The starting design is a 124-residue nanobody (VHH), modelled against a largely helical surface of a DUF982 domain-containing protein from Rhizobium.

Target sequence: MRSEARTPSLIHWSAPVHVRVGHGSSESIFGPEAAVEYLRYRWPARSNQHYLNAMRACTAAIDRSQSPDFARDAFIAACIEADMLA

Starting nanobody: QVQLVESGGGLVQAGGSLRLSCAASGFTLDEYVDAWFRRAPGKEREFVAAIFGNSGAPYYTDSVKGRFTISRDHAKNTVSLQMNSLRPEDTAVYYCARIDLGSSSSSSPLRTYWGQGTRVTVSA

Predicted structure:
Amino acid sequence: MRSEARTPSLIHWSAPVHVRVGHGSSESIFGPEAAVEYLRYRWPARSNQHYLNAMRACTAAIDRSQSPDFARDAFIAACIEADMLA
Amino acid sequence: QVQLVESGGGLVQAGGSLRLSCAASGFTLDEYVDAWFRRAPGKEREFVAAIFGNSGAPYYTDSVKGRFTISRDHAKNTVSLQMNSLRPEDTAVYYCARIDLGSSSSSSPLRTYWGQGTRVTVSA
């Protein structure tokens, strides 16, 4: 069993980003790790500029080489580009 | 009640410039993004530019990067889009939008507010 020290606490944004795909219920994305999962598995178009920027920024925030606030903005821009804000 | 009113559209020759403005009134949102979208004849509405309220960070679609500049005047509650080096492909109805990002009580559905649009025509 992994200890808490090997899996650091998730980075949470001060406010979540609310997203929806199609007609589904909205989902709340609370940080860059959840955002990367959403970008990887739920995104309609993976070559768009702001999708790629959001993947880069959120991955860097997970690695602590980028600000979580910057990553949140990048993720929101990707959502705006893809019409996924709920 | 809330309102977004675009202005500044018109007819311009290729290579020319226009400045669009969007006046916002009646809003009480905590966190939001101001954005410009456009709809060309026969096409779906597409994202053009956004500016984040807290950070002031601008974001642009690739086809306008380096030619368009989004800015916000908080005192006048206006968002502007300076459009330089215009091309015929930029011909569209341009829409101002204010995108509600919600508050700390995050369970409410988000809403985007739209202006009426302003037509930009770029002739060869």

Numbering runs sequentially along each chain and follows no antibody scheme. Nothing here is measured: the structures are predicted, and each effect on binding reflects how the prediction model rates the interface.

The nanobody's Val33, Phe37, Phe47 and Ile99 gather around target Ile80, and its Leu101 rests on target Ile76. CDR2 lies along the same helix through Phe52, Ser55 and Tyr59, while Glu31 in CDR1 pairs with target Arg72. Elsewhere, the framework meets target Gln49 and His50, and Leu110 in CDR3 reaches target His18 and Ala86. Each mutant is built on the running best and compared with it, beginning with this design.

The first mutant is Pro58Thr, in CDR2, where the proline has no lasting contact with the target. It comes out ahead in the prediction and becomes the running best. The threonine makes no lasting contact either, and binder Phe52 loses touch with target Ala77, so the contacts do not explain the gain. Removing the proline ring may let the backbone settle more comfortably.

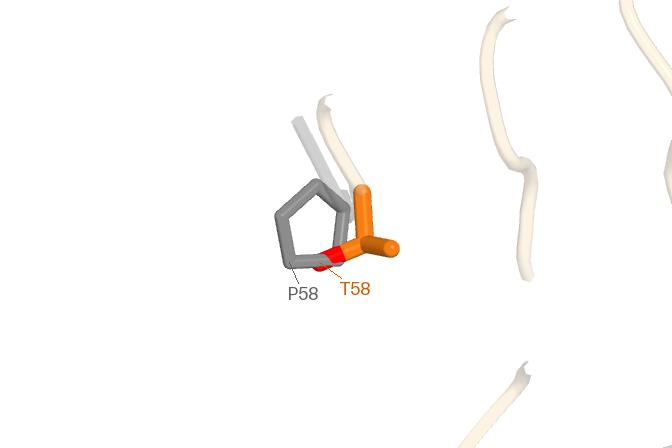
Pro58Thr, with no target residue near enough to draw; close-ups show the old side chain in gray, the new one in orange and target residues in blue. Dashes in these pictures mark polar contacts in a single prediction; only those that persist from model to model count as bonds in the text.

Leu110Ser replaces a CDR3 leucine that, in the running best, leans on target His18. The result is a predicted gain, and the serine is carried forward. Ser110 forms a backbone-to-backbone hydrogen bond with target Ala86 and also bonds to that backbone through its side chain, while binder Phe52 regains target Ala77. A small hydroxyl group probably suits the polar backbone at the target's chain end better than a branched hydrocarbon does.

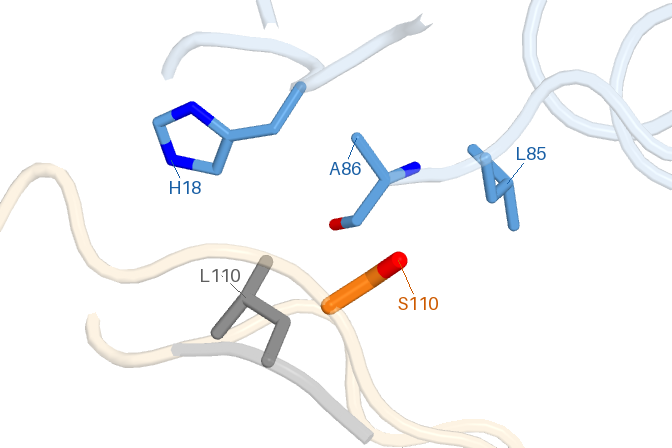
Leu110Ser beside target His18, Leu85 and Ala86.

Phe52Trp enlarges the CDR2 ring that lies against target Asp73, Ile76 and Ala77. This mutant is predicted to bind far worse, so Phe52 stays. Tryptophan touches the same residues and even adds a hydrogen bond to Asp73, but its neighbours pay for it: binder Ser55 loses its bond to Asp73, and binder Tyr59 loses both its packing and its hydrogen bond with target Ala74. The larger ring seems to disturb the seating of CDR2, a reminder to weigh a new contact against those it displaces.

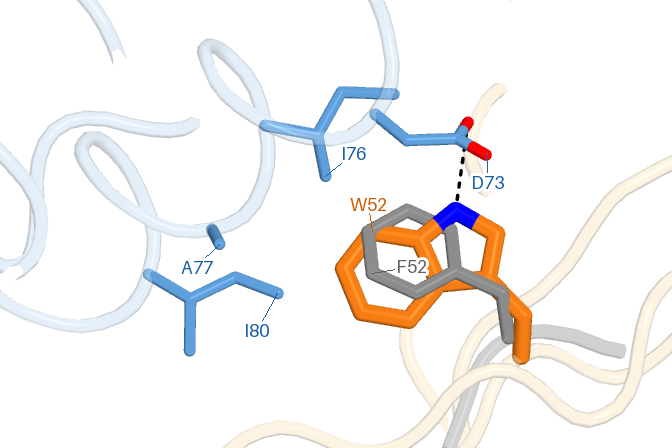
Phe52Trp with target Asp73, Ile76, Ala77 and Ile80.

In CDR1, Glu31Asn puts a neutral amide in place of the acid that forms a salt bridge with target Arg72. The predicted effect is negative, and the replacement is dropped. Asn31 only grazes the arginine. The likely cause is the missing negative charge, although the side chain is also shorter, and this mutant alone cannot separate the two.

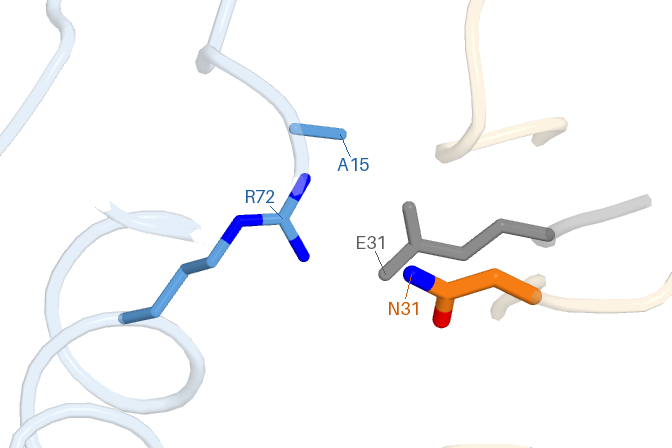
Glu31Asn near target Ala15 and Arg72.

Ser107Gly removes the side chain of a CDR3 residue that holds no regular contact with the target. The prediction is essentially unchanged, and the running best keeps its serine. Glycine does not engage the target either, which suggests that this side chain contributes little.

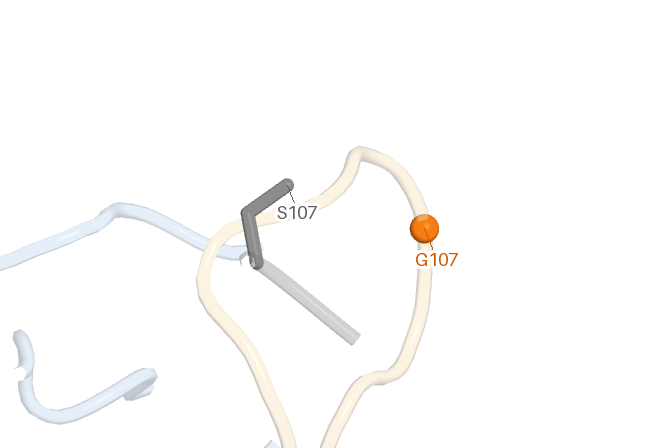
Ser107Gly, with the old binder superimposed on the new pose and no target residue close enough to show.

Ser104Gly makes the same replacement earlier in the loop, where the serine brushes target Ser14 and Ala15. It comes out level in the prediction and is not kept. Gly104 lightly touches target Ala15 and Pro16, so one glancing contact with this target loop appears to be worth about as much as another.

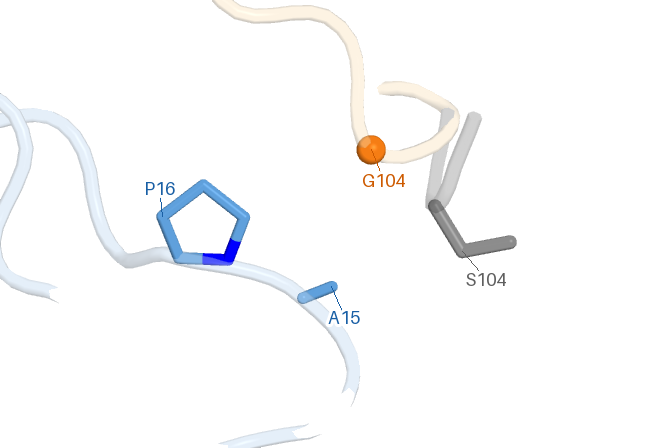
Ser104Gly next to target Ala15 and Pro16.

Glu31Asp returns to the CDR1 glutamate paired with target Arg72 and shortens it by a methylene group. This is predicted to strengthen binding, and Asp31 joins Thr58 and Ser110 in the running best. The salt bridge persists, though binder Phe52 again slips off target Ala77. Aspartate and asparagine are nearly the same size, so their opposite outcomes point to charge as the important property. The advantage over glutamate is not evident from the contacts, but a shorter side chain may give up less freedom in forming the pair.

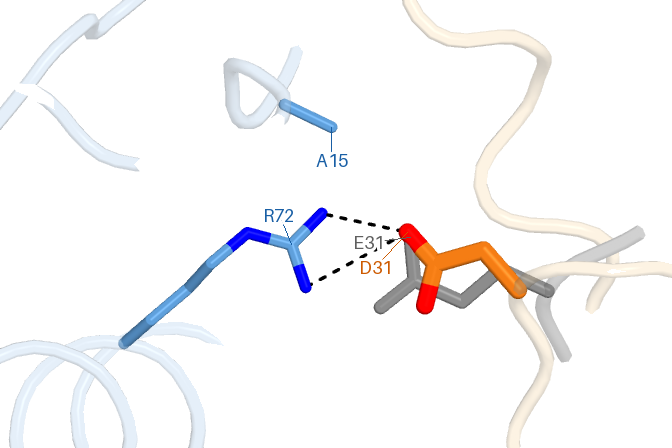
Glu31Asp with target Ala15 and Arg72.

Ser55Asn exchanges the CDR2 hydroxyl that hydrogen-bonds to target Asp73 for a longer amide. A large predicted loss follows, and Ser55 is retained. Asn55 finds no stable partner on the target, and the nanobody sits in a different pose. Serine may be just the size to meet the aspartate at close range, so that another polar residue cannot simply stand in for it.

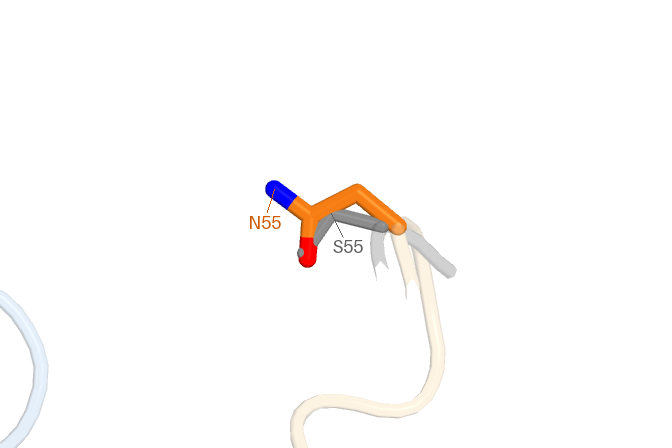
Ser55Asn, with the old binder overlaid on the new pose and no target residue within drawing distance.

Leu101Tyr places an aromatic ring where a CDR3 leucine rests on target Ile76. The mutant comes out far behind in the prediction and is set aside. Tyr101 still meets Ile76, and binder Phe52 and Ser110 pick up contacts with target Ala77 and Leu85, respectively. However, binder Asp31 loses its salt bridge to target Arg72, binder Phe37 leaves target Ile80, and the backbone of binder Ser108 lets go of target His18. Such scattered changes suggest that the bulkier side chain shifts the nanobody on the helix.

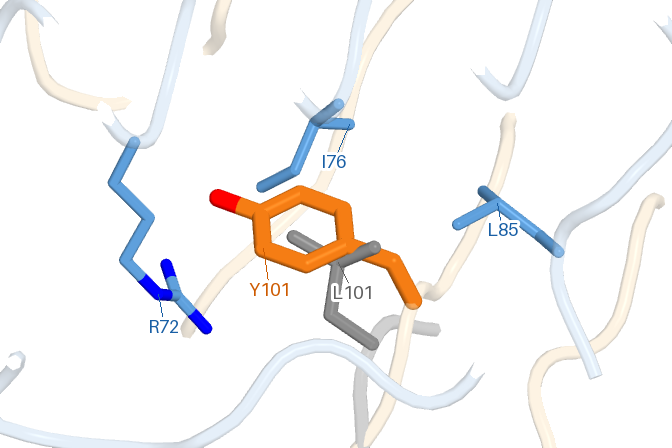
Leu101Tyr among target Arg72, Ile76 and Leu85.

Ser105Asp introduces a negative charge at a CDR3 position with no sustained target contact. There is no appreciable predicted effect, so the serine remains. Asp105 just reaches target His18, apparently too loosely to matter.

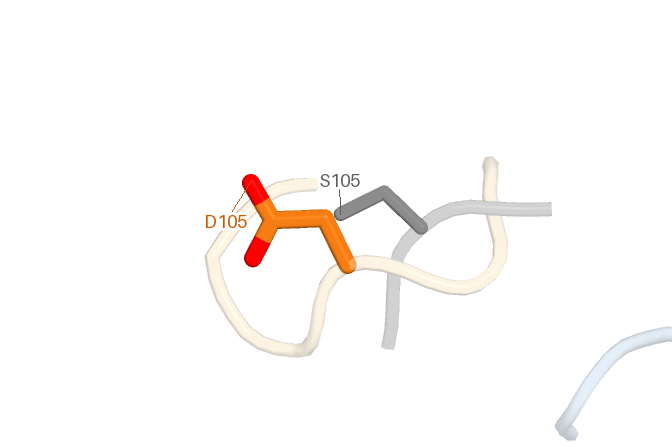
Ser105Asp, with no target residue close enough to be included.

Ser108His alters the CDR3 residue whose backbone hydrogen-bonds to target His18. The mutant is predicted to bind about as well as the running best, which stays as it is. His108 makes the same bond, as is reasonable for an interaction that uses the main chain.

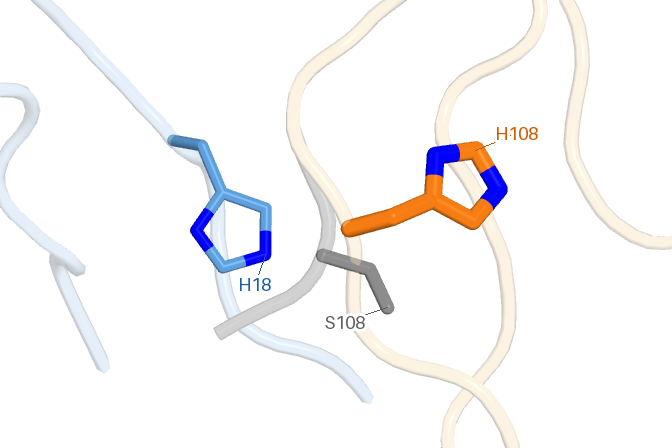
Ser108His beside target His18.

Ser108Asn puts an amide on that same position, again in place of the serine bonded to target His18. The prediction shows neither gain nor loss, and the replacement is not carried forward. The backbone bond survives here too. With serine, histidine and asparagine performing alike, the path of the loop probably matters more than the side chain.

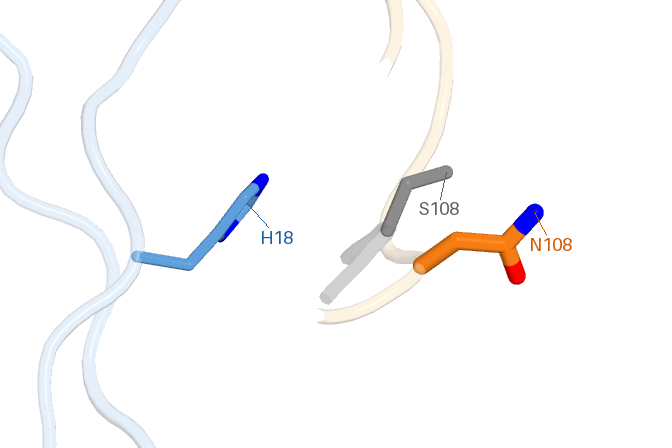
Ser108Asn with target His18.

Tyr59Trp changes a CDR2 residue that lies across target His50, Asp73, Ala74 and Ala77 and hydrogen-bonds to the Ala74 backbone. It is predicted to weaken binding, so the tyrosine stays. Tryptophan covers the same residues but lacks the hydrogen bond. The inference is that this site uses both parts of tyrosine, the ring for packing and the hydroxyl for bonding to the helix.

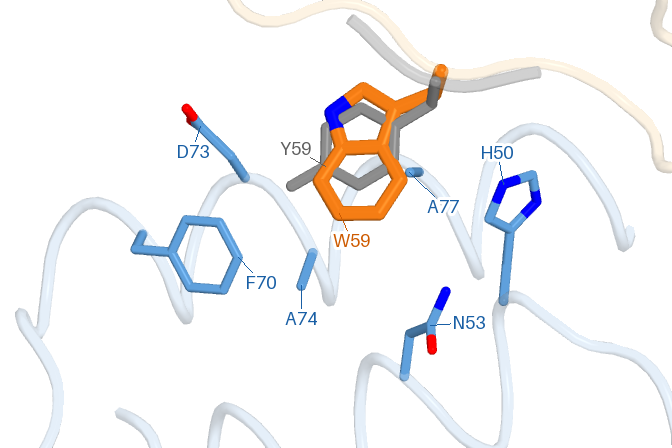
Tyr59Trp surrounded by target His50, Asn53, Phe70, Asp73, Ala74 and Ala77.

Ser105Leu revisits the CDR3 serine that has no regular partner on the target, this time with a hydrophobic side chain. Predicted binding is much the same, and the running best stands. Leucine also fails to settle against the target. Since neither an acid nor a hydrocarbon makes a difference, the position probably lies outside the working interface.

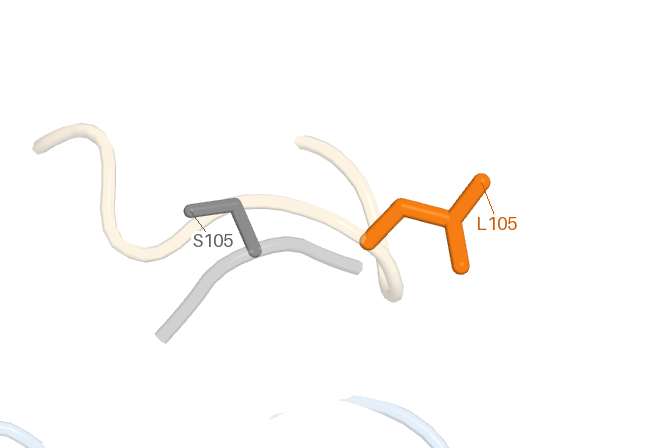
Ser105Leu, with no target residue near enough to appear.

Ala57Ser adds a hydroxyl to a CDR2 alanine that skims target Asp73. The two designs are about even in the prediction, and alanine is kept. Ser57 stays at the fringe of Asp73 without forming a hydrogen bond. The backbone bond from binder Ser108 to target His18 disappears, hinting that this bond is not decisive by itself.

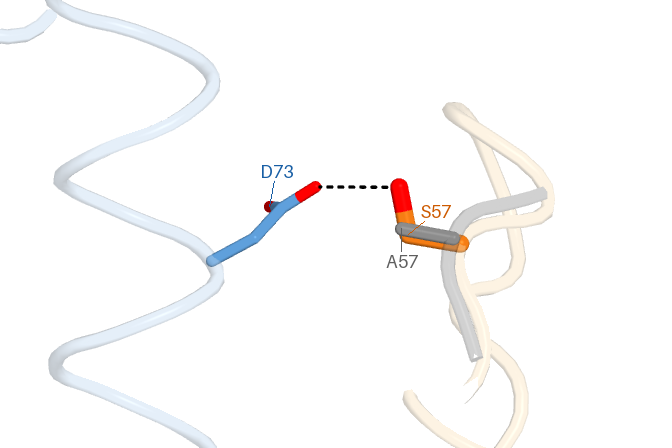
Ala57Ser near target Asp73.

Val33Trp puts the largest side chain in place of a compact CDR1 valine that sits against target Ile80. The predicted effect is strongly negative, and valine stays. The model gives no reliable placement for this mutant, so its contacts cannot be interpreted. Most plausibly, tryptophan has no room in the cluster around Ile80.

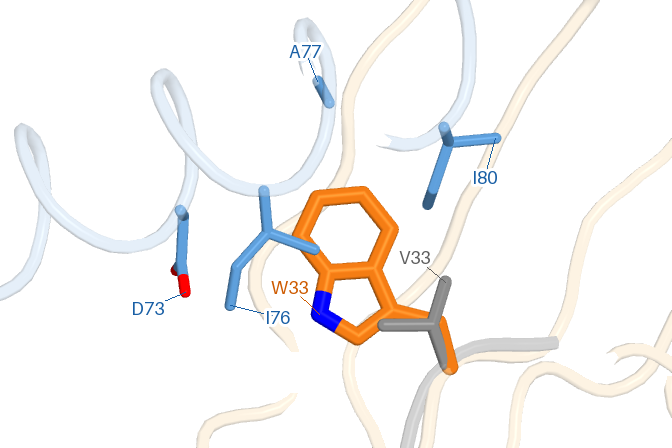
Val33Trp with target Asp73, Ile76, Ala77 and Ile80.

The best design of the series combines Glu31Asp, Pro58Thr and Leu110Ser. It is predicted to bind far better than the starting design, and its interface is modelled with confidence.

Final nanobody: QVQLVESGGGLVQAGGSLRLSCAASGFTLDDYVDAWFRRAPGKEREFVAAIFGNSGATYYTDSVKGRFTISRDHAKNTVSLQMNSLRPEDTAVYYCARIDLGSSSSSSPSRTYWGQGTRVTVSA

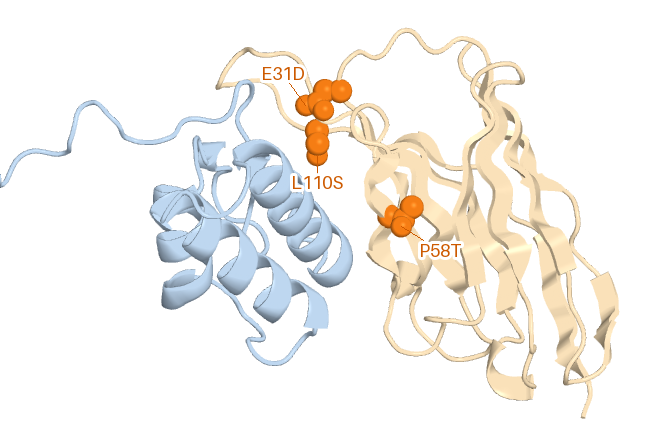
The whole final complex, with the target in pale blue, the binder in pale orange and the side chains that differ from the start as orange spheres.

Against this target, the predictions favor a closely fitted hydrophobic surface over Ile76 and Ile80. Binder Val33, Phe37, Phe47 and Ile99 surround target Ile80, while binder Phe52 and Leu101 cover target Ile76. Around that core they favor specific polar partners on the binder: an acid at 31, preferably aspartate, for target Arg72; serine at 55 for target Asp73; tyrosine at 59, with its hydroxyl on the backbone of target Ala74; and serine at 110 for the backbone of target Ala86. Threonine is preferred to proline at 58, despite making no lasting contact.

The framework's contacts with target Gln49 and His50 and the CDR3 backbone's bonds to target His18 complete the modelled interface, and the replacements tried at binder positions 57, 104, 105, 107 and 108 make little difference. What the predictions advise against is removing the charge at 31, lengthening the serine at 55, or bringing larger aromatic side chains into 33, 52, 59 or 101.